Q: What is the target?

A: A protein of the DUF600 family from Eubacteriales, possibly just one domain of it.

Q: Here is the target sequence: MKAGDGLKSNQIHEDPKRLQEFYERIGNLLFSLLPDNWDHVVMGYFLEGEDHVPHQQILYDAQGGGDYLDLMEKVWDNETLEDAVLDLGDICAAMQEYCKSCGDDWQSITFRMQSDGSFSTQYDYNTIDYYDARYIQDWQSKSLD

And here is the starting design, a 63-residue minibinder: MKKPRNIYHRFFPDDNGPITAIYETDEDGTADDSAIVYVIRDDEDGPTVEEITLKEFEERYLQ

A model of the two together, with the target as the first chain:
């Protein structure tokens, strides 16, 4: 281990094939949830507190719109959307357990995707105070530009 | 405290099918030429992973 102190700072620790599988499952679900005319979607999955209580945020914009829409506001009256959101949470939970097993114990993931299918992820390792309105406002502001 | 970790993923359609490039970046999406990029593609025998530098990735795939 000490002899391996040349650890590459830009090298991931997870198996890239496994990460790709999780990202594709997330992306495919988001494509199925969103209307045909969206440009950007941001999905957040947060483990709050010591009990790791999961929370989700899904925000998207319509093509050329200035405002982001909260997909979760549409779930309460749409059983198909509700099922897909539950599936998304299950994928994120499985991904977190996998990443944790690799030594990568993140507390939240932000998944950003454009309508052309390109995406990026950002992991955060700090303790999550999900019910602090400032935390969610900051996350939304940073994630939406 | 602990800094966020960014992982950049790019999906490229090409003549041989889509590829995915996975590598760490800083917040503005940049990385050193020596950064390791994992390029995933679908081959006849299933997905393959290629480990190359960002410099090699740009030369081969981003012309």
């Amino acid at each position: 281990m000490k002899a391996g102190d040349g650890l590459k700072s830009n090298q991931i620790h997870e198996d890239p094939k496994r990460l790709q599988e999780f990202y594709e499952r997330i992306g495919n679900l988001l494509f199925s949830l969103l209307p045909d005319n969206w440009d950007h979607v941001v999905m957040g999955y947060f483990l709050e507190g010591e009990d790791h209580v999961p929370h989700q945020q899904i925000l998207y914009d319509a093509q050329g719109g200035g405002d982001y829409l909260d997909l979760m506001e549409k779930v309460w009256d749409n059983e198909t959307l509700e099922d897909a959101v539950l599936d998304l949470g299950d994928i994120c939970a499985a991904m977190q357990e996998y990443c944790k097993s690799c030594g990568d114990d993140w507390q939240s993931i932000t998944f950003r995707m454009q309508s052309d299918g390109s995406f990026s992820t950002q992991y955060d390792y700090n303790t999550i105070d999900y019910y602090d309105a400032r935390y969610i406002q900051d996350w939304q502001s940073k994630s939406l530009d | 405290m602990k800094k966020p970790r960014n992982i950049y993923h790019r999906f490229f359609p090409d003549d041989n099918g889509p590829i995915t490039a996975i590598y760490e970046t800083d917040e503005d999406g940049t990385a050193d030429d020596s950064a390791i990029v994992y390029v995933i593609r679908d081959d006849e025998d299933g997905p393959t992973v290629e480990e190359i530098t960002l410099k090699e990735f740009e030369e081969r795939y981003l012309q």

Where is the site?

A: It spans the target's strand from G117 to D124, a helix carrying P16, K17, Q20, Y23 and E24, and nearby loops, including S9 to E14. The binder's first strand pairs with that target strand, backbone to backbone. Every structure and effect described here is computed rather than measured.

Q: Each round edits the incumbent, the best binder so far. Is a variant with R5A and I36V worse at binding?

A: Yes, it is predicted to be worse, and its placement is uncertain. Binder R5, in the first strand, forms salt bridges with target E14 and D104, which alanine cannot make. Binder I36, in the third strand, only grazes target N10, so the lost charge is the likelier cause.

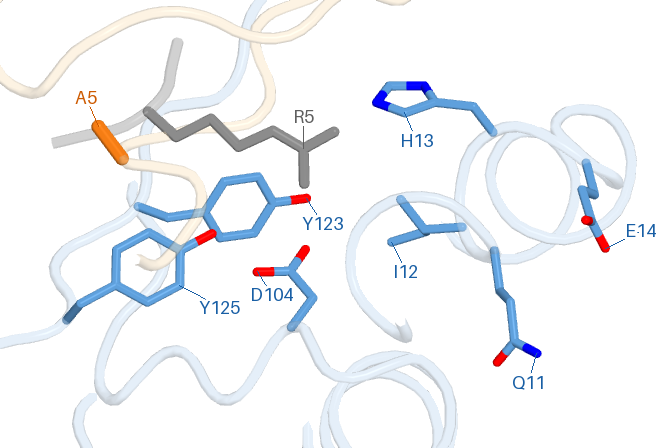
R5A near target E14, D104 and Y123, with the old side chain gray, the new one orange and target residues blue. In every panel, a dashed line is a polar contact in that particular model; the description keeps to bonds found in a majority of the models.

Q: Do R5Y and E24D sacrifice binding strength?

A: Yes, predicted strength drops sharply, with no reliable binding position. Tyrosine offers bulk but no positive charge. Binder E24, in the second strand, rests against target N10, and shortening it may also cost something.

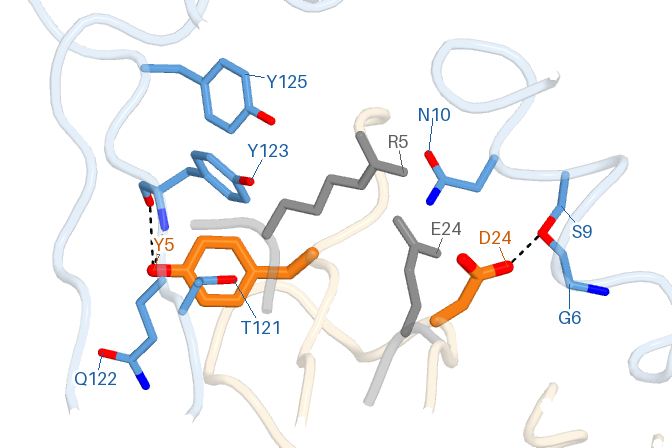
R5Y and E24D, with target N10, Y123 and Y125.

Q: Do R5E and I36M bring about stronger binding?

A: No, modelled binding weakens greatly, and the docking is doubtful. Glutamate would face the acidic target E14 and D104, probably turning attraction into repulsion. The methionine's share is unknown.

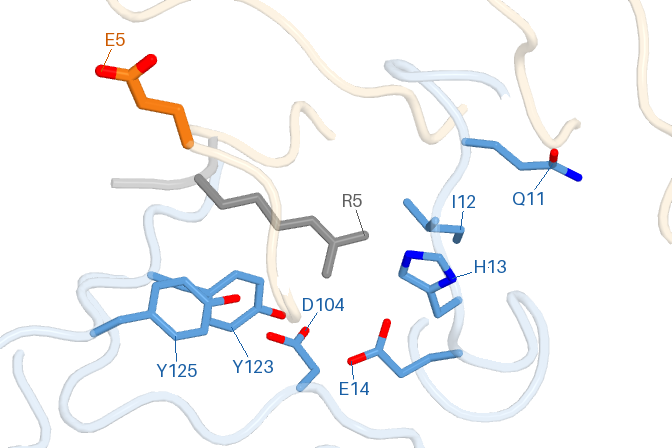
R5E laid onto the earlier design's pose, with target E14 and D104.

Q: Do R5E and E24F strengthen the binder's hold?

A: No, it is expected to get much weaker, again without a dependable placement. Phenylalanine puts a nonpolar ring where glutamate meets target N10. Still, every round so far removes binder R5, making that loss the common suspect.

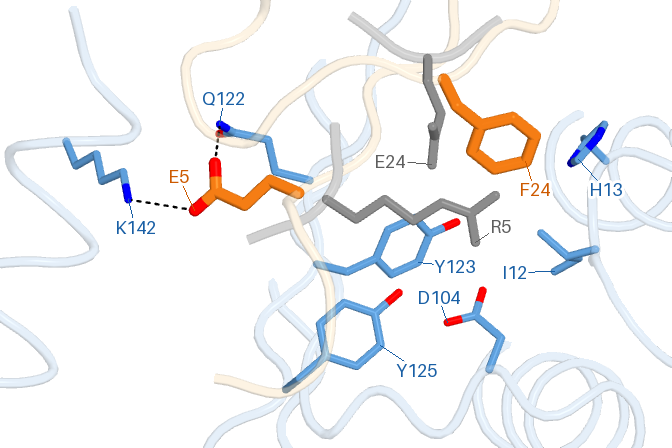
R5E and E24F, with target D104, Y123 and Y125.

Q: Does E27R do anything to binding at all?

A: Not really, it is predicted to be neutral. Binder E27 sits in a loop with no lasting target contact. Arginine reaches target K142, but touching another positive residue apparently offers little. The starting design remains the incumbent.

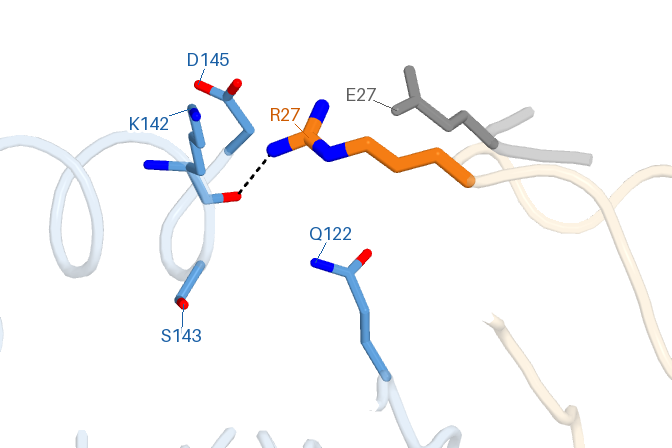
E27R, with target K142, S143 and D145.

Q: Is the I40Q variant worse at binding?

A: Yes, far worse in the prediction, which cannot place it reliably. Binder I40, in the third strand, lies against P16 and Q20 of the target helix. A flexible, polar glutamine probably makes a poor substitute for that compact nonpolar contact.

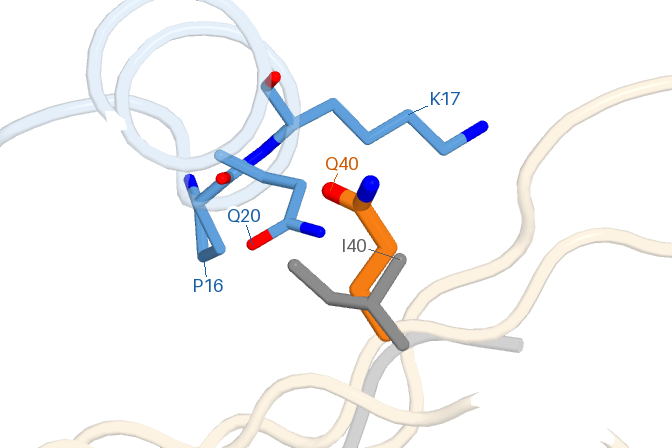
I40Q laid onto the earlier design's pose, with target P16, K17 and Q20.

Q: Does F11R sacrifice binding strength?

A: No, predicted strength improves. Binder F11, in the first strand, merely brushes target G117, whereas arginine forms a salt bridge with target E24, the likely source of the gain. Binder Y8 and R10 also settle against target S118, and binder I7 meets target Y23 while losing a hydrogen bond to target T121. F11R joins the incumbent.

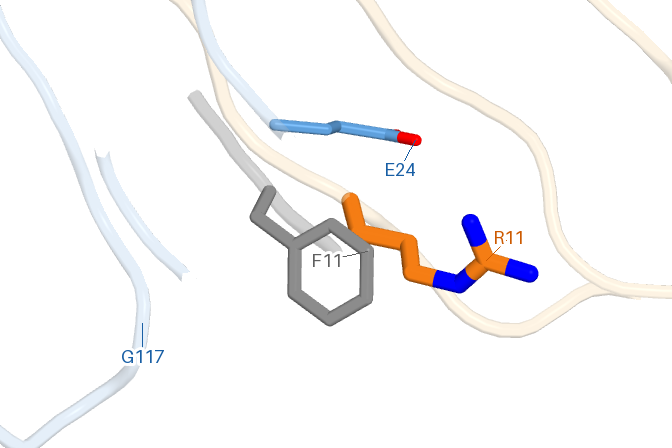
F11R, with target E24 and G117.

Q: Do K2L and I7V bring about stronger binding?

A: No, computed binding weakens greatly, and the placement becomes uncertain. Binder K2, in the opening loop, leans on target Y125. Binder I7, in the first strand, nestles among target I12, Y23 and Y123. Valine may underfill that hydrophobic patch, though either edit could be responsible.

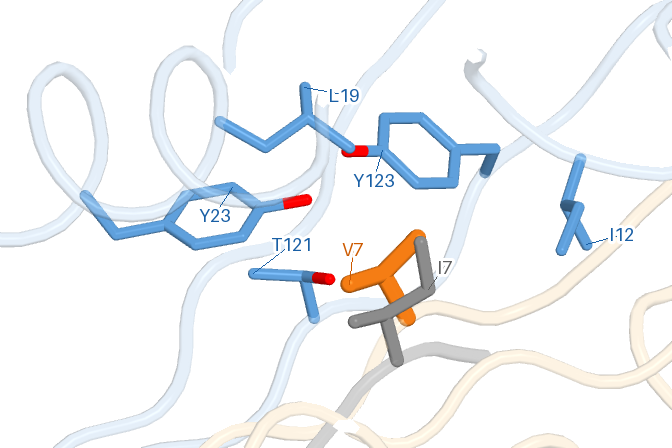
I7V, with target I12, Y23 and Y123.

Q: Does I40F strengthen the binder's hold?

A: No, the predicted hold gets much weaker. Phenylalanine touches target P16, K17 and Q20, just as isoleucine does. New hydrogen bonds appear elsewhere, but binder Y8 and R10 leave target S118, and binder P47 leaves target K17. The larger ring may be shifting the binder.

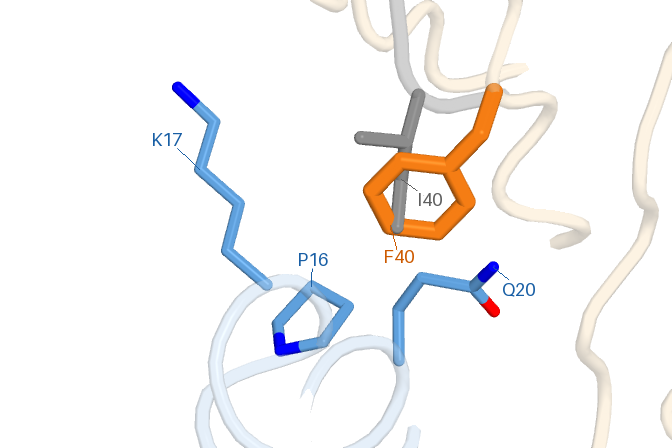
I40F, with target P16, K17 and Q20.

Q: Do I7V and Y8E do anything to binding?

A: Yes, they weaken it in the model. Valine keeps the backbone pairing with target T121 and the contact with target Y123, but loses target I12 and Y23, consistent with underfilling. Next along the strand, glutamate gives up the tyrosine's contact with target S118 and only skims target F119 and S120. Binder R11 also loses its salt bridge.

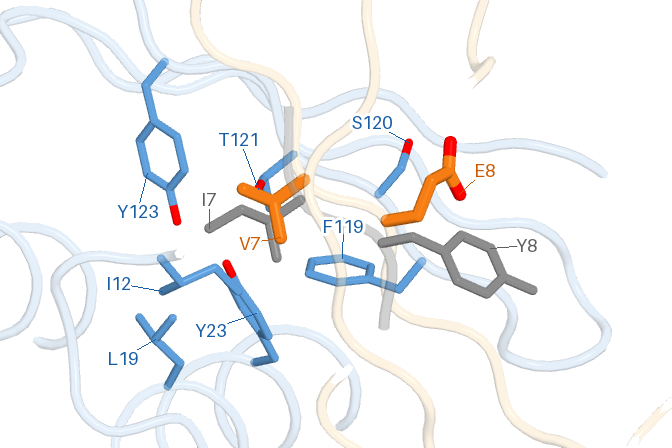
I7V and Y8E, with target I12, Y23, S120 and Y123.

Q: Is a variant with E24L and V49I worse at binding?

A: Yes, it is expected to be far worse. Leucine sits more closely against target Q11 and I12 than glutamate does, and isoleucine, in the fourth strand, adds target P16 to the valine's contact with target K17. Meanwhile, binder N6 loses a hydrogen bond to target Q122, and binder Y8 and I40 lose contacts. These changes don't clearly explain so large a drop.

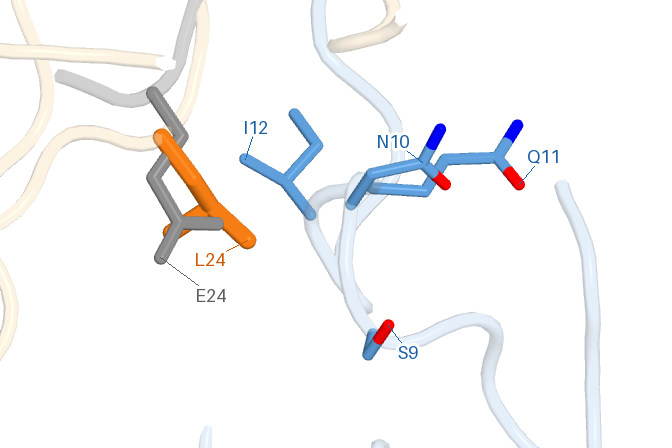
E24L, with target N10, Q11 and I12.

Q: Does I40T sacrifice binding strength?

A: Yes, predicted strength falls. Threonine hydrogen-bonds to target Q20 but gives up the isoleucine's snug fit against target P16, K17 and Q20. Taken with glutamine and phenylalanine, this suggests the position needs both nonpolar character and moderate size.

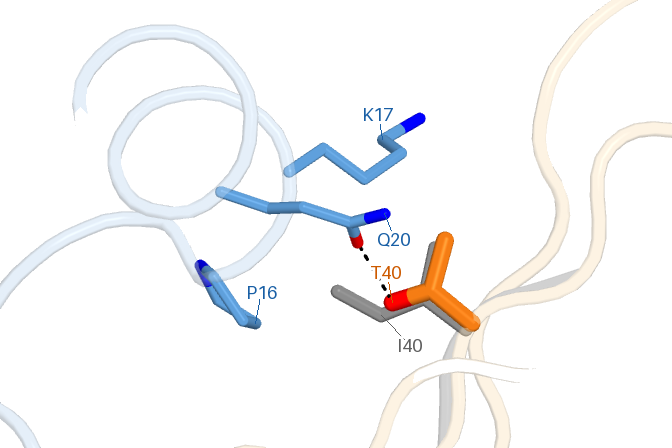
I40T, with target P16, K17 and Q20.

Q: Do I7A and R10K bring about stronger binding?

A: No, modelled binding is much weaker, with no trustworthy placement. Alanine removes most of the side chain that meets target I12, Y23 and Y123. Lysine keeps the charge of binder R10, which touches target S118, so alanine seems the likelier cause.

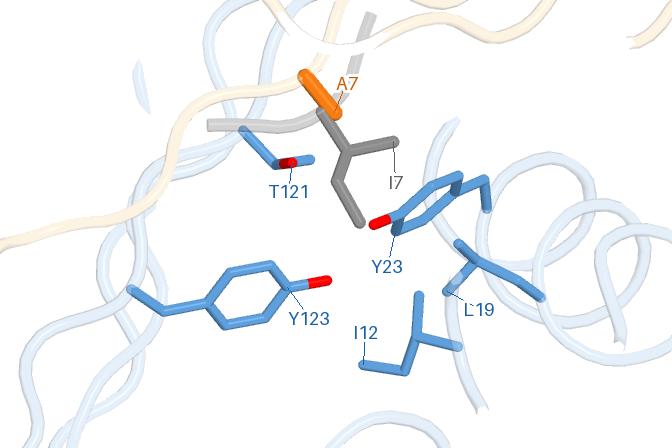
I7A, with target I12, Y23 and Y123.

Q: Do P4W and R11E strengthen the binder's hold?

A: No, the computed hold gets far weaker. Tryptophan, in the opening loop, touches target Q122 and D124 as proline does. Glutamate loses the salt bridge to target E24 and finds no stable partner. That fits a preference for positive charge here, although the bulky tryptophan may contribute.

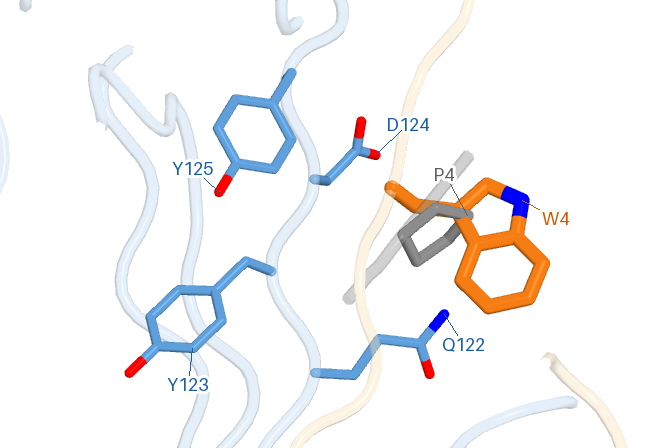
P4W, with target Q122 and D124.

Q: Do N6V and H9G do anything to binding?

A: Yes, they are predicted to strengthen it. Both lie in the first strand. Valine, which generally suits strands, stays against target Q122 without the asparagine's hydrogen bond. Glycine keeps the backbone pairing with target F119 but drops the histidine's side-chain contacts with target Y23 and F119.

Binder R11 now pairs backbones with target G117, and in the second strand, binder T20 and I22 reach target F119 and I12 respectively. Removing histidine may let the surfaces close up, but neither edit is tested alone. Both join the incumbent.

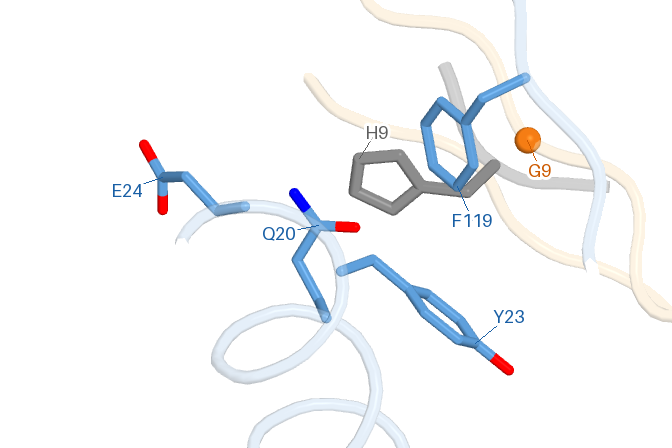
H9G, with target Q20, Y23 and F119.

Q: Is a variant with P4A and E24D worse at binding?

A: Yes, far worse by prediction. Alanine still touches target Q122, and aspartate, like glutamate, only grazes the target loop around Q11. However, binder R11 loses its pairing with target G117, and binder I22 leaves target F119. Losing proline's rigidity might matter, but the local contacts don't explain the result.

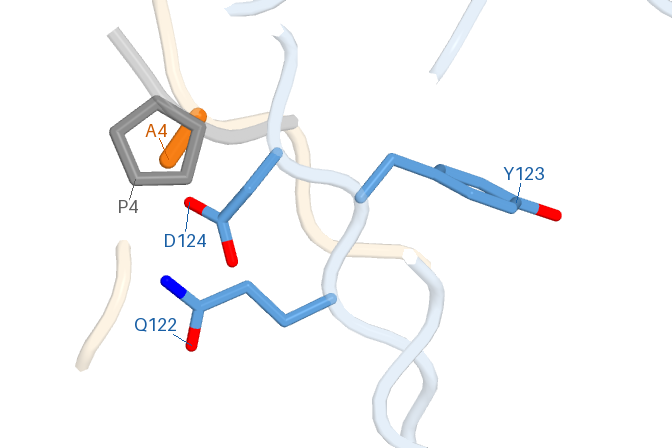
P4A, with target Q122, Y123 and D124.

Q: Do V6T and I7E sacrifice binding strength?

A: Yes, modelled strength declines. Threonine has a looser contact with target Q122 than valine. Glutamate hydrogen-bonds to target H13 and Y23 but abandons target I12 and Y123, and a charge probably suits that hydrophobic patch poorly. Binder R5 also loses its salt bridge to target E14, and binder R11 its pairing with target G117.

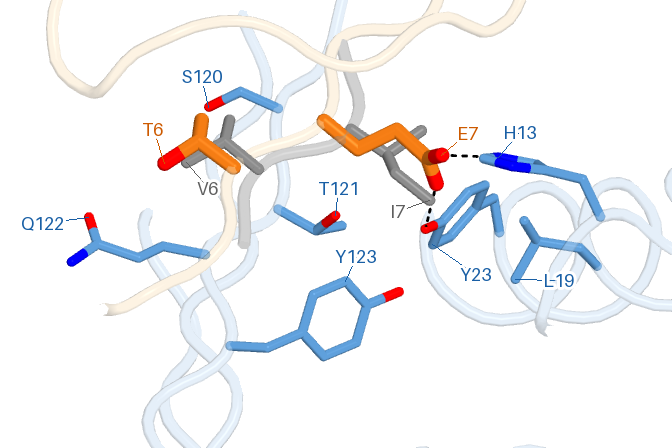
I7E and V6T, with target H13, Y23, Q122 and Y123.

Q: Do M1N and Y38F bring about stronger binding?

A: Yes, stronger binding is predicted. At the binder's tip, asparagine touches target N126 as methionine does. In the third strand, phenylalanine keeps the tyrosine's contacts with target I12 and P16, while binder E24 gains contacts with target N10 and Q11, including a hydrogen bond to the latter's backbone. Dropping the hydroxyl may suit those nonpolar neighbours, but the two edits cannot be separated. Both are carried forward.

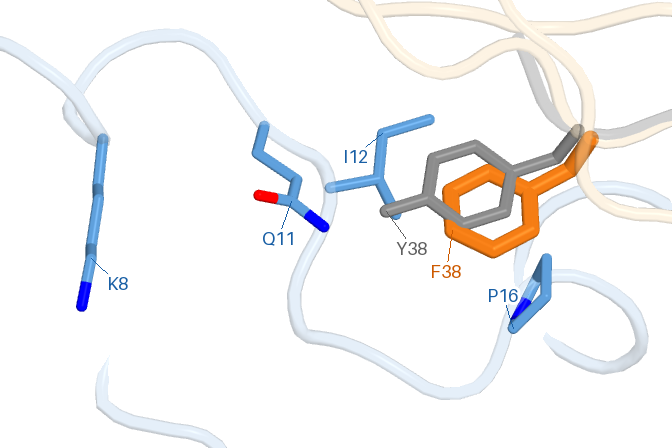
Y38F, with target Q11, I12 and P16.

Q: Which design is best overall?

A: The one combining M1N, N6V, H9G, F11R and Y38F. It is predicted to bind far better than the start, with a confidently modelled interface.

Its sequence is: NKKPRVIYGRRFPDDNGPITAIYETDEDGTADDSAIVFVIRDDEDGPTVEEITLKEFEERYLQ

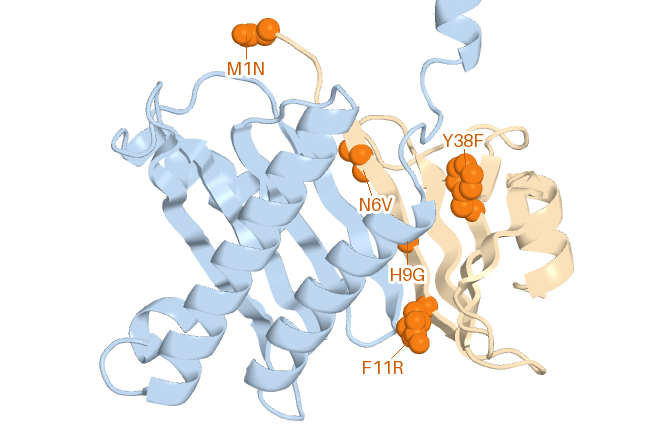
The final complex, with the target pale blue, the binder pale orange and side chains that differ from the start as orange spheres.

Q: What does this target want from a binder?

A: The predictions favor a strand that pairs with target G117, F119, T121 and Y123, with an arginine at each end: binder R5 for target E14 and D104, and binder R11 for target E24. Between them, they favor isoleucine at binder position 7 to fill the patch of target I12, Y23 and Y123, and valine at 6 together with glycine at 9.

Against the target helix, they favor nonpolar side chains: isoleucine at binder position 40 and, less certainly, phenylalanine at 38. Binder P4 and E24 look worth keeping. Single edits support the choices at binder positions 11 and 40, while the rest depend on paired edits.

The predictions argue against acids at binder positions 5 and 11, smaller or charged side chains at 7, and polar or bulky ones at 40. At those last two positions, a new hydrogen bond does not appear to repay a lost nonpolar fit.